# Mutating a nanobody against a Cu(I)-responsive transcriptional regulator

The target was a Cu(I)-responsive transcriptional regulator from Neisseriaceae.

Target sequence: MNISEIAKRSGLSSKMIRDYEKIGLIPAVGRSESGYRQYQEKDLDTLMFIKHARDVDFSLAQIQILLNLKNNPQRTSAQVKQLVGEHIAVLQEKITRLQSMIHTLQSWHDCCQGNDNPECAIIEQLSETQVNPARQG

Its binding site was mostly helical and drew on two stretches of the chain. The binder was a nanobody (VHH) of 119 residues.

Starting binder: QLQLQESGPGLVKPSETLSLTCTVSGGSVSDRYAFWGWIRQPPGKGLEWIGHIVDSEMTKYEPSLENRVTISVDTSKNQFSLKLSSVTAADTAVYYCARDLIGEDSDHRGQGTLVTVSS

The first stretch of the target presented charged K15, D19 and K22 among the more hydrophobic M16, Y20, I23 and L25. The second ran from R54 through a loop of D57, F58 and S59 into a helix bearing L60, A61 and Q64. Numbering is sequential along each chain and follows no antibody scheme.

All structures and binding effects described here were computed, and none was measured. Each mutant was built on and compared with the template, meaning the best design up to that point.

## 1. Y33D

In the starting binder, Y33 of CDR1 lay against target R54 and L60. Replacing it with aspartate was computed to be favorable, and the mutant became the template.

D33 formed a salt bridge with target R54. Elsewhere, binder D55 settled against target A61, and binder I102 against target M16 and Y20. A short acidic side chain probably suited the arginine's positive charge better than an aromatic ring had.

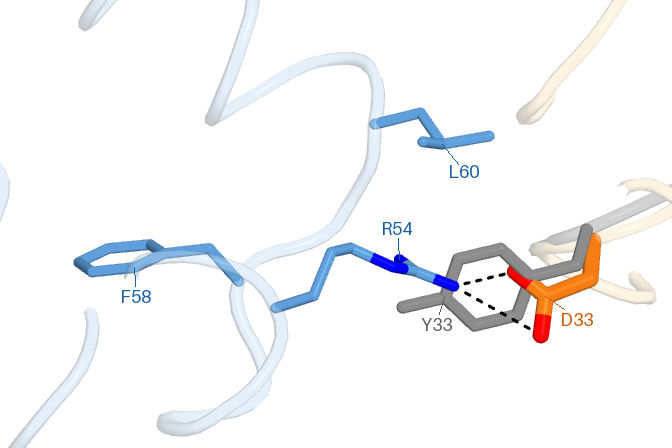
Y33D beside target R54, F58 and L60, with the old side chain in gray, the new one in orange and target residues in blue. These views use one predicted model apiece and draw its polar contacts as dashes; the text goes by what most predictions agree on, which may be fewer bonds.

## 2. G103E

G103 in CDR3 made a backbone hydrogen bond to target D19. Glutamate here was computed to be strongly unfavorable, so the template stayed as it was.

The mutant could not be placed reliably on the target, leaving no contacts to interpret. Glycine can adopt backbone shapes that other residues resist, and the loop may have needed one. A negative charge near target D19 could have added to the cost.

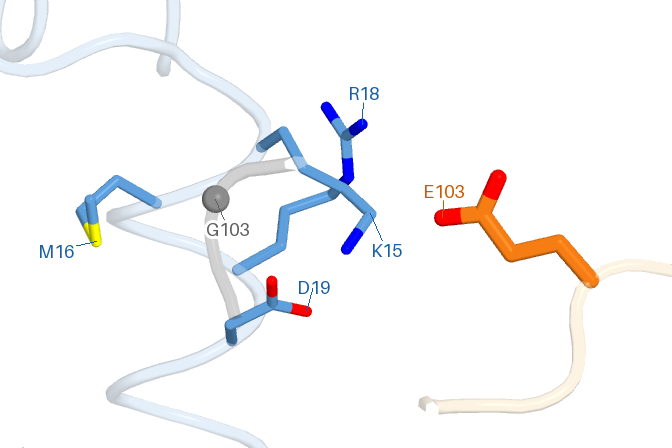
G103E laid onto the template's pose, with target K15, M16, R18 and D19.

## 3. S56G, E57V and L101R

In CDR2, S56 had no lasting contact with the target, while E57 rested on target A61. In CDR3, the backbone of L101 hydrogen-bonded to target K15. Together the three mutations were computed to be favorable, and all were carried forward.

G56 remained out of contact, V57 only grazed target A61, and R101 brushed target K15 and D19. Binder D55 gained a hydrogen bond to the backbone of target L60. The benefit may have come indirectly, from a better-seated CDR2, but no single mutation could be credited.

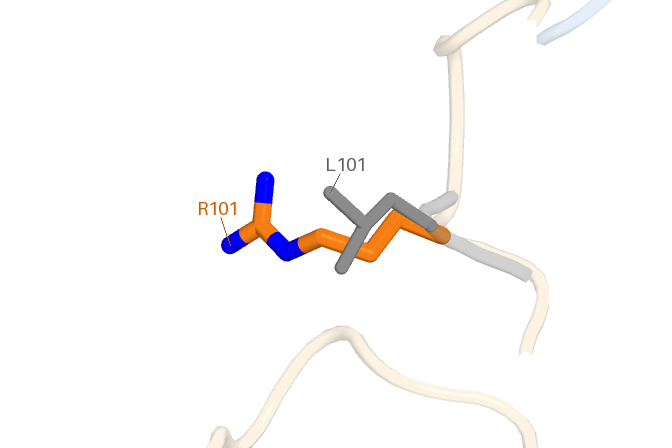
L101R, with no target residue close enough to be drawn.

## 4. D33F, D55S and K60E

Binder D33 held the salt bridge to target R54. Binder D55 hydrogen-bonded to target S59 and the backbone of L60 and A61, and binder K60 to the backbone of target K22. The combination was computed to be unfavorable by a wide margin and was dropped.

No trustworthy bound arrangement emerged. Disturbing polar anchors on both stretches of the site at once was a plausible cause, although each mutation's share remained unknown.

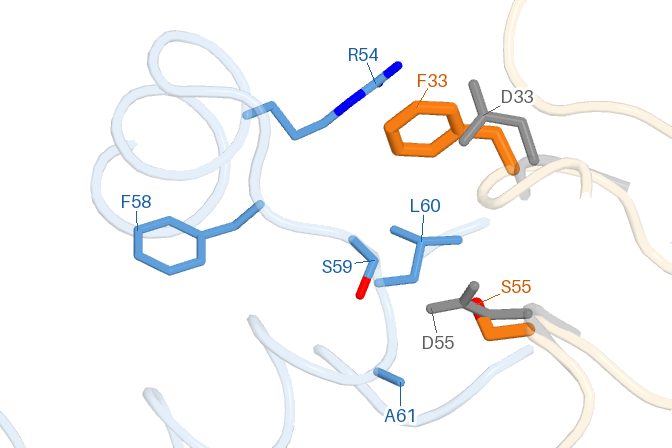
D55S and D33F with target R54, F58, S59, L60 and A61.

## 5. D33Y

This mutant put the original tyrosine back in place of D33, the partner of target R54. The reversal was computed to be unfavorable, and aspartate stayed.

Y33 again leaned on target R54 and L60, without the salt bridge. The same preference had now appeared in two backgrounds, supporting the inference that charge pairing was worth more here than aromatic packing.

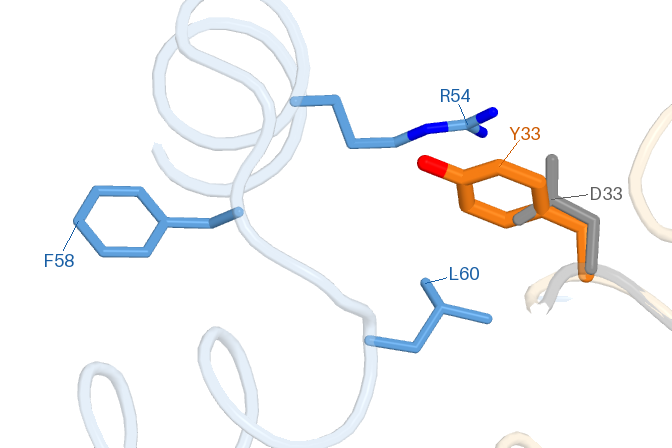
D33Y with target R54, F58 and L60.

## 6. R32P

R32 in CDR1 formed a salt bridge with target D57, though it also sat near the positive charge of target K94. Proline was computed to be unfavorable and was not kept.

P32 made only glancing contact with target L60, and binder D55 lost its hydrogen bond to that residue's backbone. The salt bridge apparently outweighed any repulsion from K94. Proline's rigid ring may also have distorted the loop.

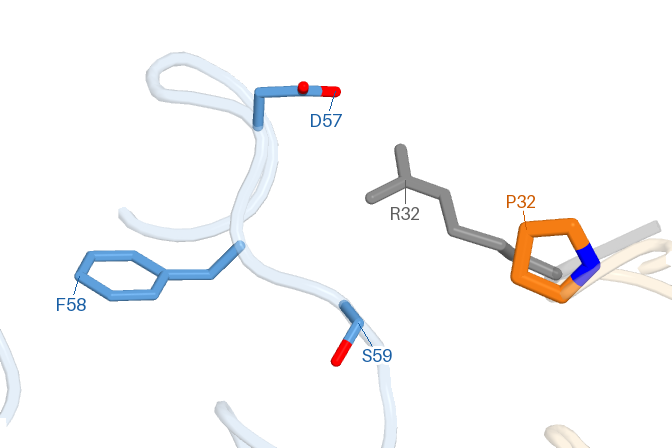
R32P with target D57, F58 and S59.

## 7. G103Y

Tyrosine replaced the CDR3 glycine whose backbone bonded to target D19. The change was computed to be unfavorable, leaving G103 in the template.

Y103 lay against target M16 and R54 and hydrogen-bonded to R54, while binder D105 came to rest on target K15. However, the backbone bond to D19 disappeared, and binder R32 now sat near the like-charged target R54. As with glutamate, a side chain here may have disturbed the loop's fit, at a cost the added contacts did not repay.

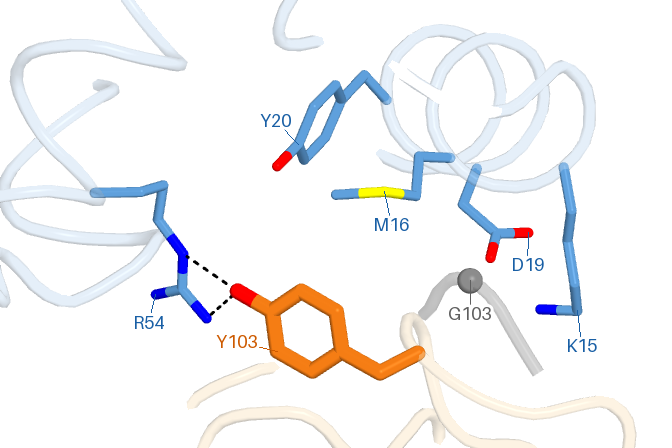
G103Y with target K15, M16, D19, Y20 and R54.

## 8. D55M

D55 in CDR2 touched target A61 and hydrogen-bonded to target S59 and the backbone of L60 and A61. With methionine there, the mutant was computed to be unfavorable and was set aside.

M55 found no stable contact. Binder V57 moved against target L60 and A61, but binder M58 lost its packing on target L25 and L60, and binder R32 lost its salt bridge to target D57. Aspartate is well suited to accepting hydrogen bonds from exposed backbone amides at the start of a helix. Methionine is a poor substitute in that role, which probably explained the wider loosening.

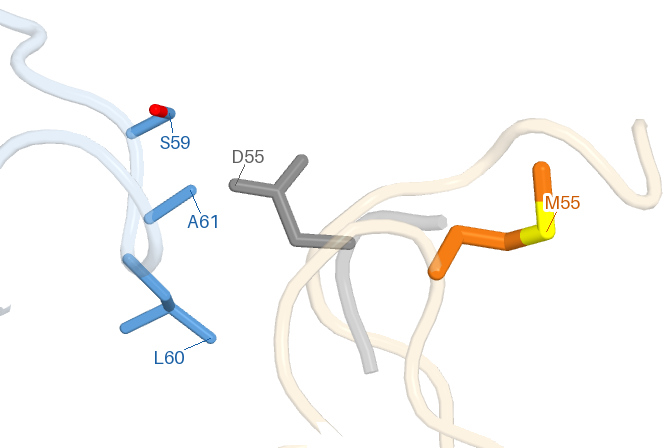
D55M with target S59, L60 and A61.

## 9. K60N

Binder K60 donated a hydrogen bond to the backbone of target K22. Asparagine was computed to be roughly neutral, and the template kept lysine.

N60 bonded to the backbone of target I23 instead and also packed against that residue. The new contact seemed to compensate for the old, suggesting that a positive charge was not essential here.

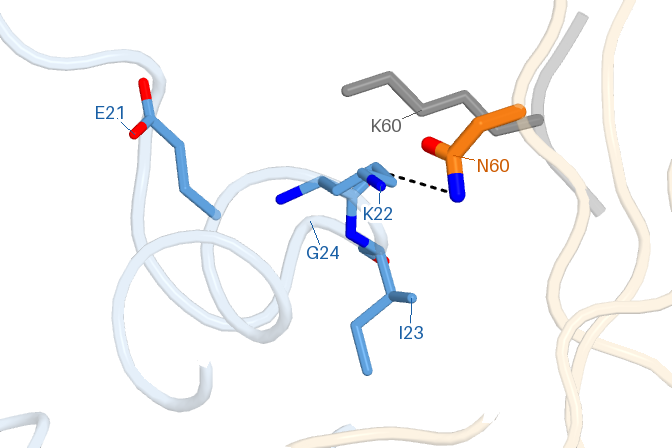
K60N with target E21, K22, I23 and G24.

## 10. F35I

The ring of F35 in CDR1 lay across target D19, K22 and I23. Isoleucine was computed to be favorable and entered the template.

I35 kept the contacts with target K22 and I23 but no longer reached D19, and binder I102 gained packing on target I23. The smaller, branched side chain may have let CDR3 close in on this hydrophobic patch, while sparing the target aspartate a bulky neighbor.

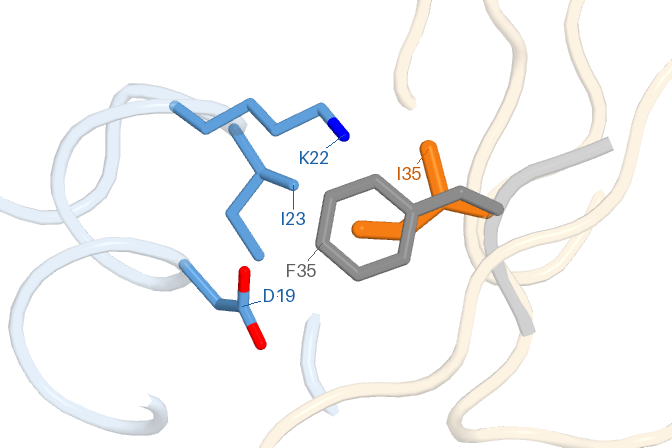
F35I with target D19, K22 and I23.

## 11. D105K

D105 in CDR3 only skimmed target K15. Reversing its charge was computed to make little difference, and the mutation was not adopted.

K105 had no persistent target contact. The position was probably too peripheral for its charge to matter much, even with a target lysine nearby.

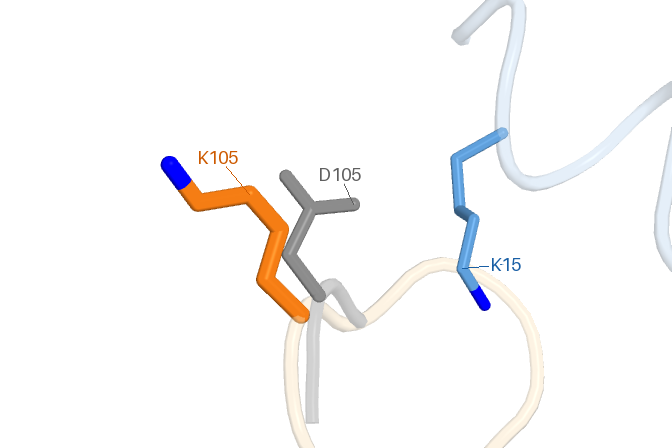
D105K with target K15.

## 12. D100S

D100 in CDR3 formed salt bridges with target K15 and K22, while lying close to the negative charge of target D19. The serine mutant was computed to be about level with the template, which was retained.

S100 kept just a faint contact with target K22. Lost attraction to the lysines may have been offset by relief from D19 and by a lower cost of shedding water. Salt bridges in a patch of mixed charge can bring little net gain.

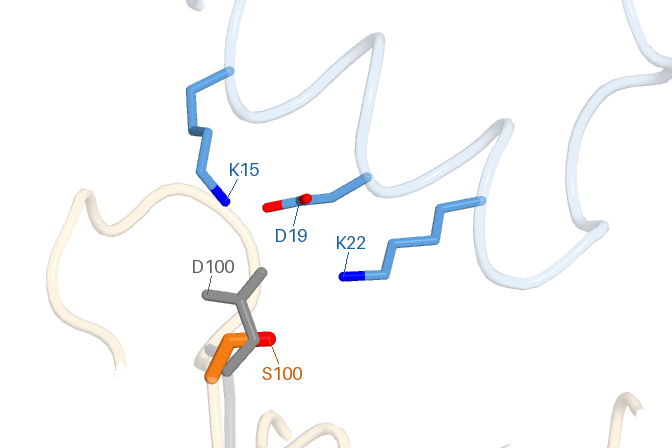
D100S with target K15, D19 and K22.

## 13. I35Y, R101L and D107S

Binder I35 packed against target K22 and I23. In this template the backbone of binder R101 hydrogen-bonded to target K15, and binder D107 had no regular partner on the target. The set was computed to be unfavorable, and none of it was kept.

Y35 hydrogen-bonded to target D19 and pressed on D19 and I23, and binder H52 also met target I23. L101 merely brushed target K15 and D19, and S107 stayed unengaged. Binder D100 lost its salt bridges along with its proximity to target D19. A ring at binder position 35 may have displaced CDR3, consistent with the earlier preference for isoleucine over phenylalanine, but this mutant did not isolate that effect.

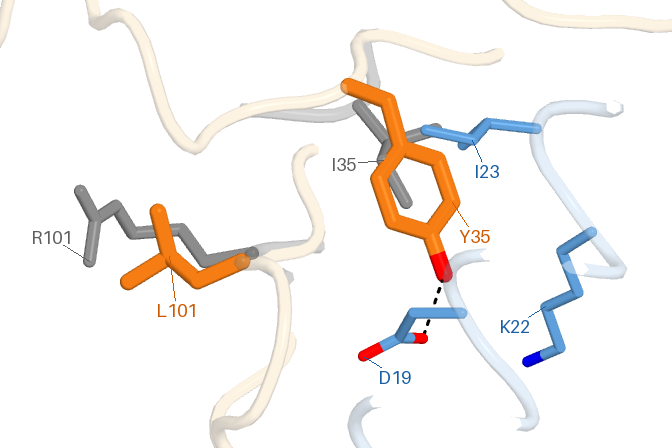
I35Y and R101L with target D19, K22 and I23.

## 14. D55E, M58L and G103P

Binder D55 bonded to target S59, L60 and A61, binder M58 spanned target I23, L25, L60 and A61, and binder G103 bonded to target D19. Changing all three was computed to be strongly unfavorable, and the template stood.

E55 preserved the aspartate's contacts. L58 kept target L60 and A61 and reached Q64, but let go of I23 and L25. P103 rested on target M16 without the bond to D19. Binder D105 gained contact with target K15, while binder K60 lost its bond to target K22. A poorer hold on the first stretch of the site was a likely cause, though the loss could not be assigned to one mutation.

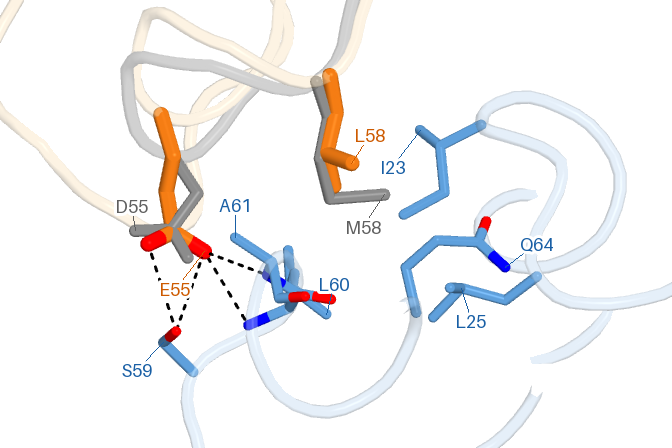
M58L and D55E with target I23, L25, S59, L60, A61 and Q64.

## 15. D100F, G103N and D105K

All three positions lay in CDR3, where D100 paired with target K15 and K22, G103 bonded to target D19, and D105 grazed target K15. This mutant was computed to be unfavorable and was not carried forward.

F100 scarcely reached target K22, and K105 lay against target K15. N103 retained the backbone bond to target D19, hydrogen-bonded to target S13 and touched target M16. Elsewhere, binder I35 lost its packing on target K22, as did binder I102 on target Y20. Since D105K alone had been neutral, D100F, G103N or the combination probably unsettled the neighboring hydrophobic contacts.

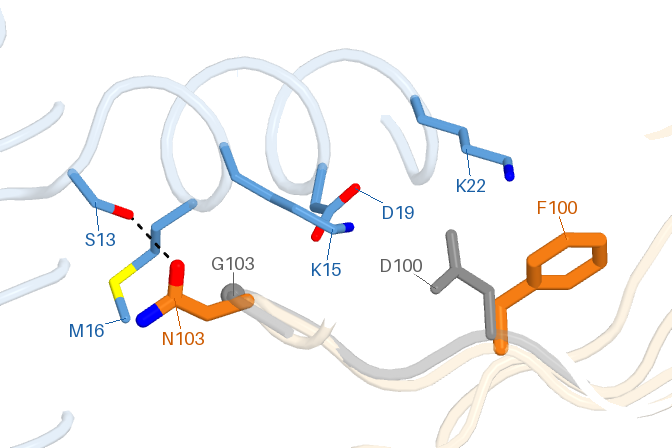
G103N and D100F with target S13, K15, M16, D19 and K22.

## The final design

The best design was mutant 10, carrying Y33D, F35I, S56G, E57V and L101R. It was computed to be far more favorable than the starting nanobody, and its interface was predicted with confidence.

Final binder: QLQLQESGPGLVKPSETLSLTCTVSGGSVSDRDAIWGWIRQPPGKGLEWIGHIVDGVMTKYEPSLENRVTISVDTSKNQFSLKLSSVTAADTAVYYCARDRIGEDSDHRGQGTLVTVSS

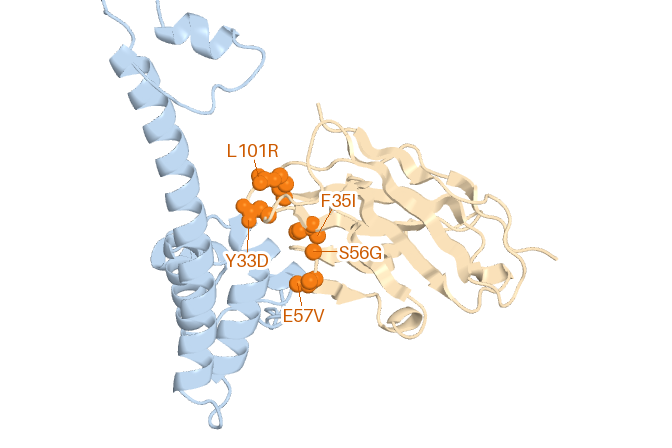
The whole final complex, with the target in pale blue, the binder in pale orange and side chains that differ from the start as orange spheres.

## What this target wants from a binder

Along target R54 to A61, the predictions favored well-placed polar partners: arginine at binder position 32 for target D57, aspartate at 33 for target R54, and aspartate at 55 for target S59 and the backbone of L60 and A61.

Around target I23, they favored compact hydrophobic packing, with isoleucine preferred to phenylalanine at binder position 35. Binder V54, M58 and I102 completed this patch in the final model, with V54 and M58 touching both stretches of the site. CDR3 met target K15 and D19 largely through its backbone, and every mutant that replaced binder G103 fared worse in the predictions. Binder G56, V57 and R101 were favored as a group, while K60N, D100S and D105K each made little difference.

The predictions argued against proline at binder position 32, tyrosine at 33, methionine at 55 and, less directly, any aromatic ring at 35. Above all, they favored keeping glycine at 103, even when a larger residue offered more contact with the target.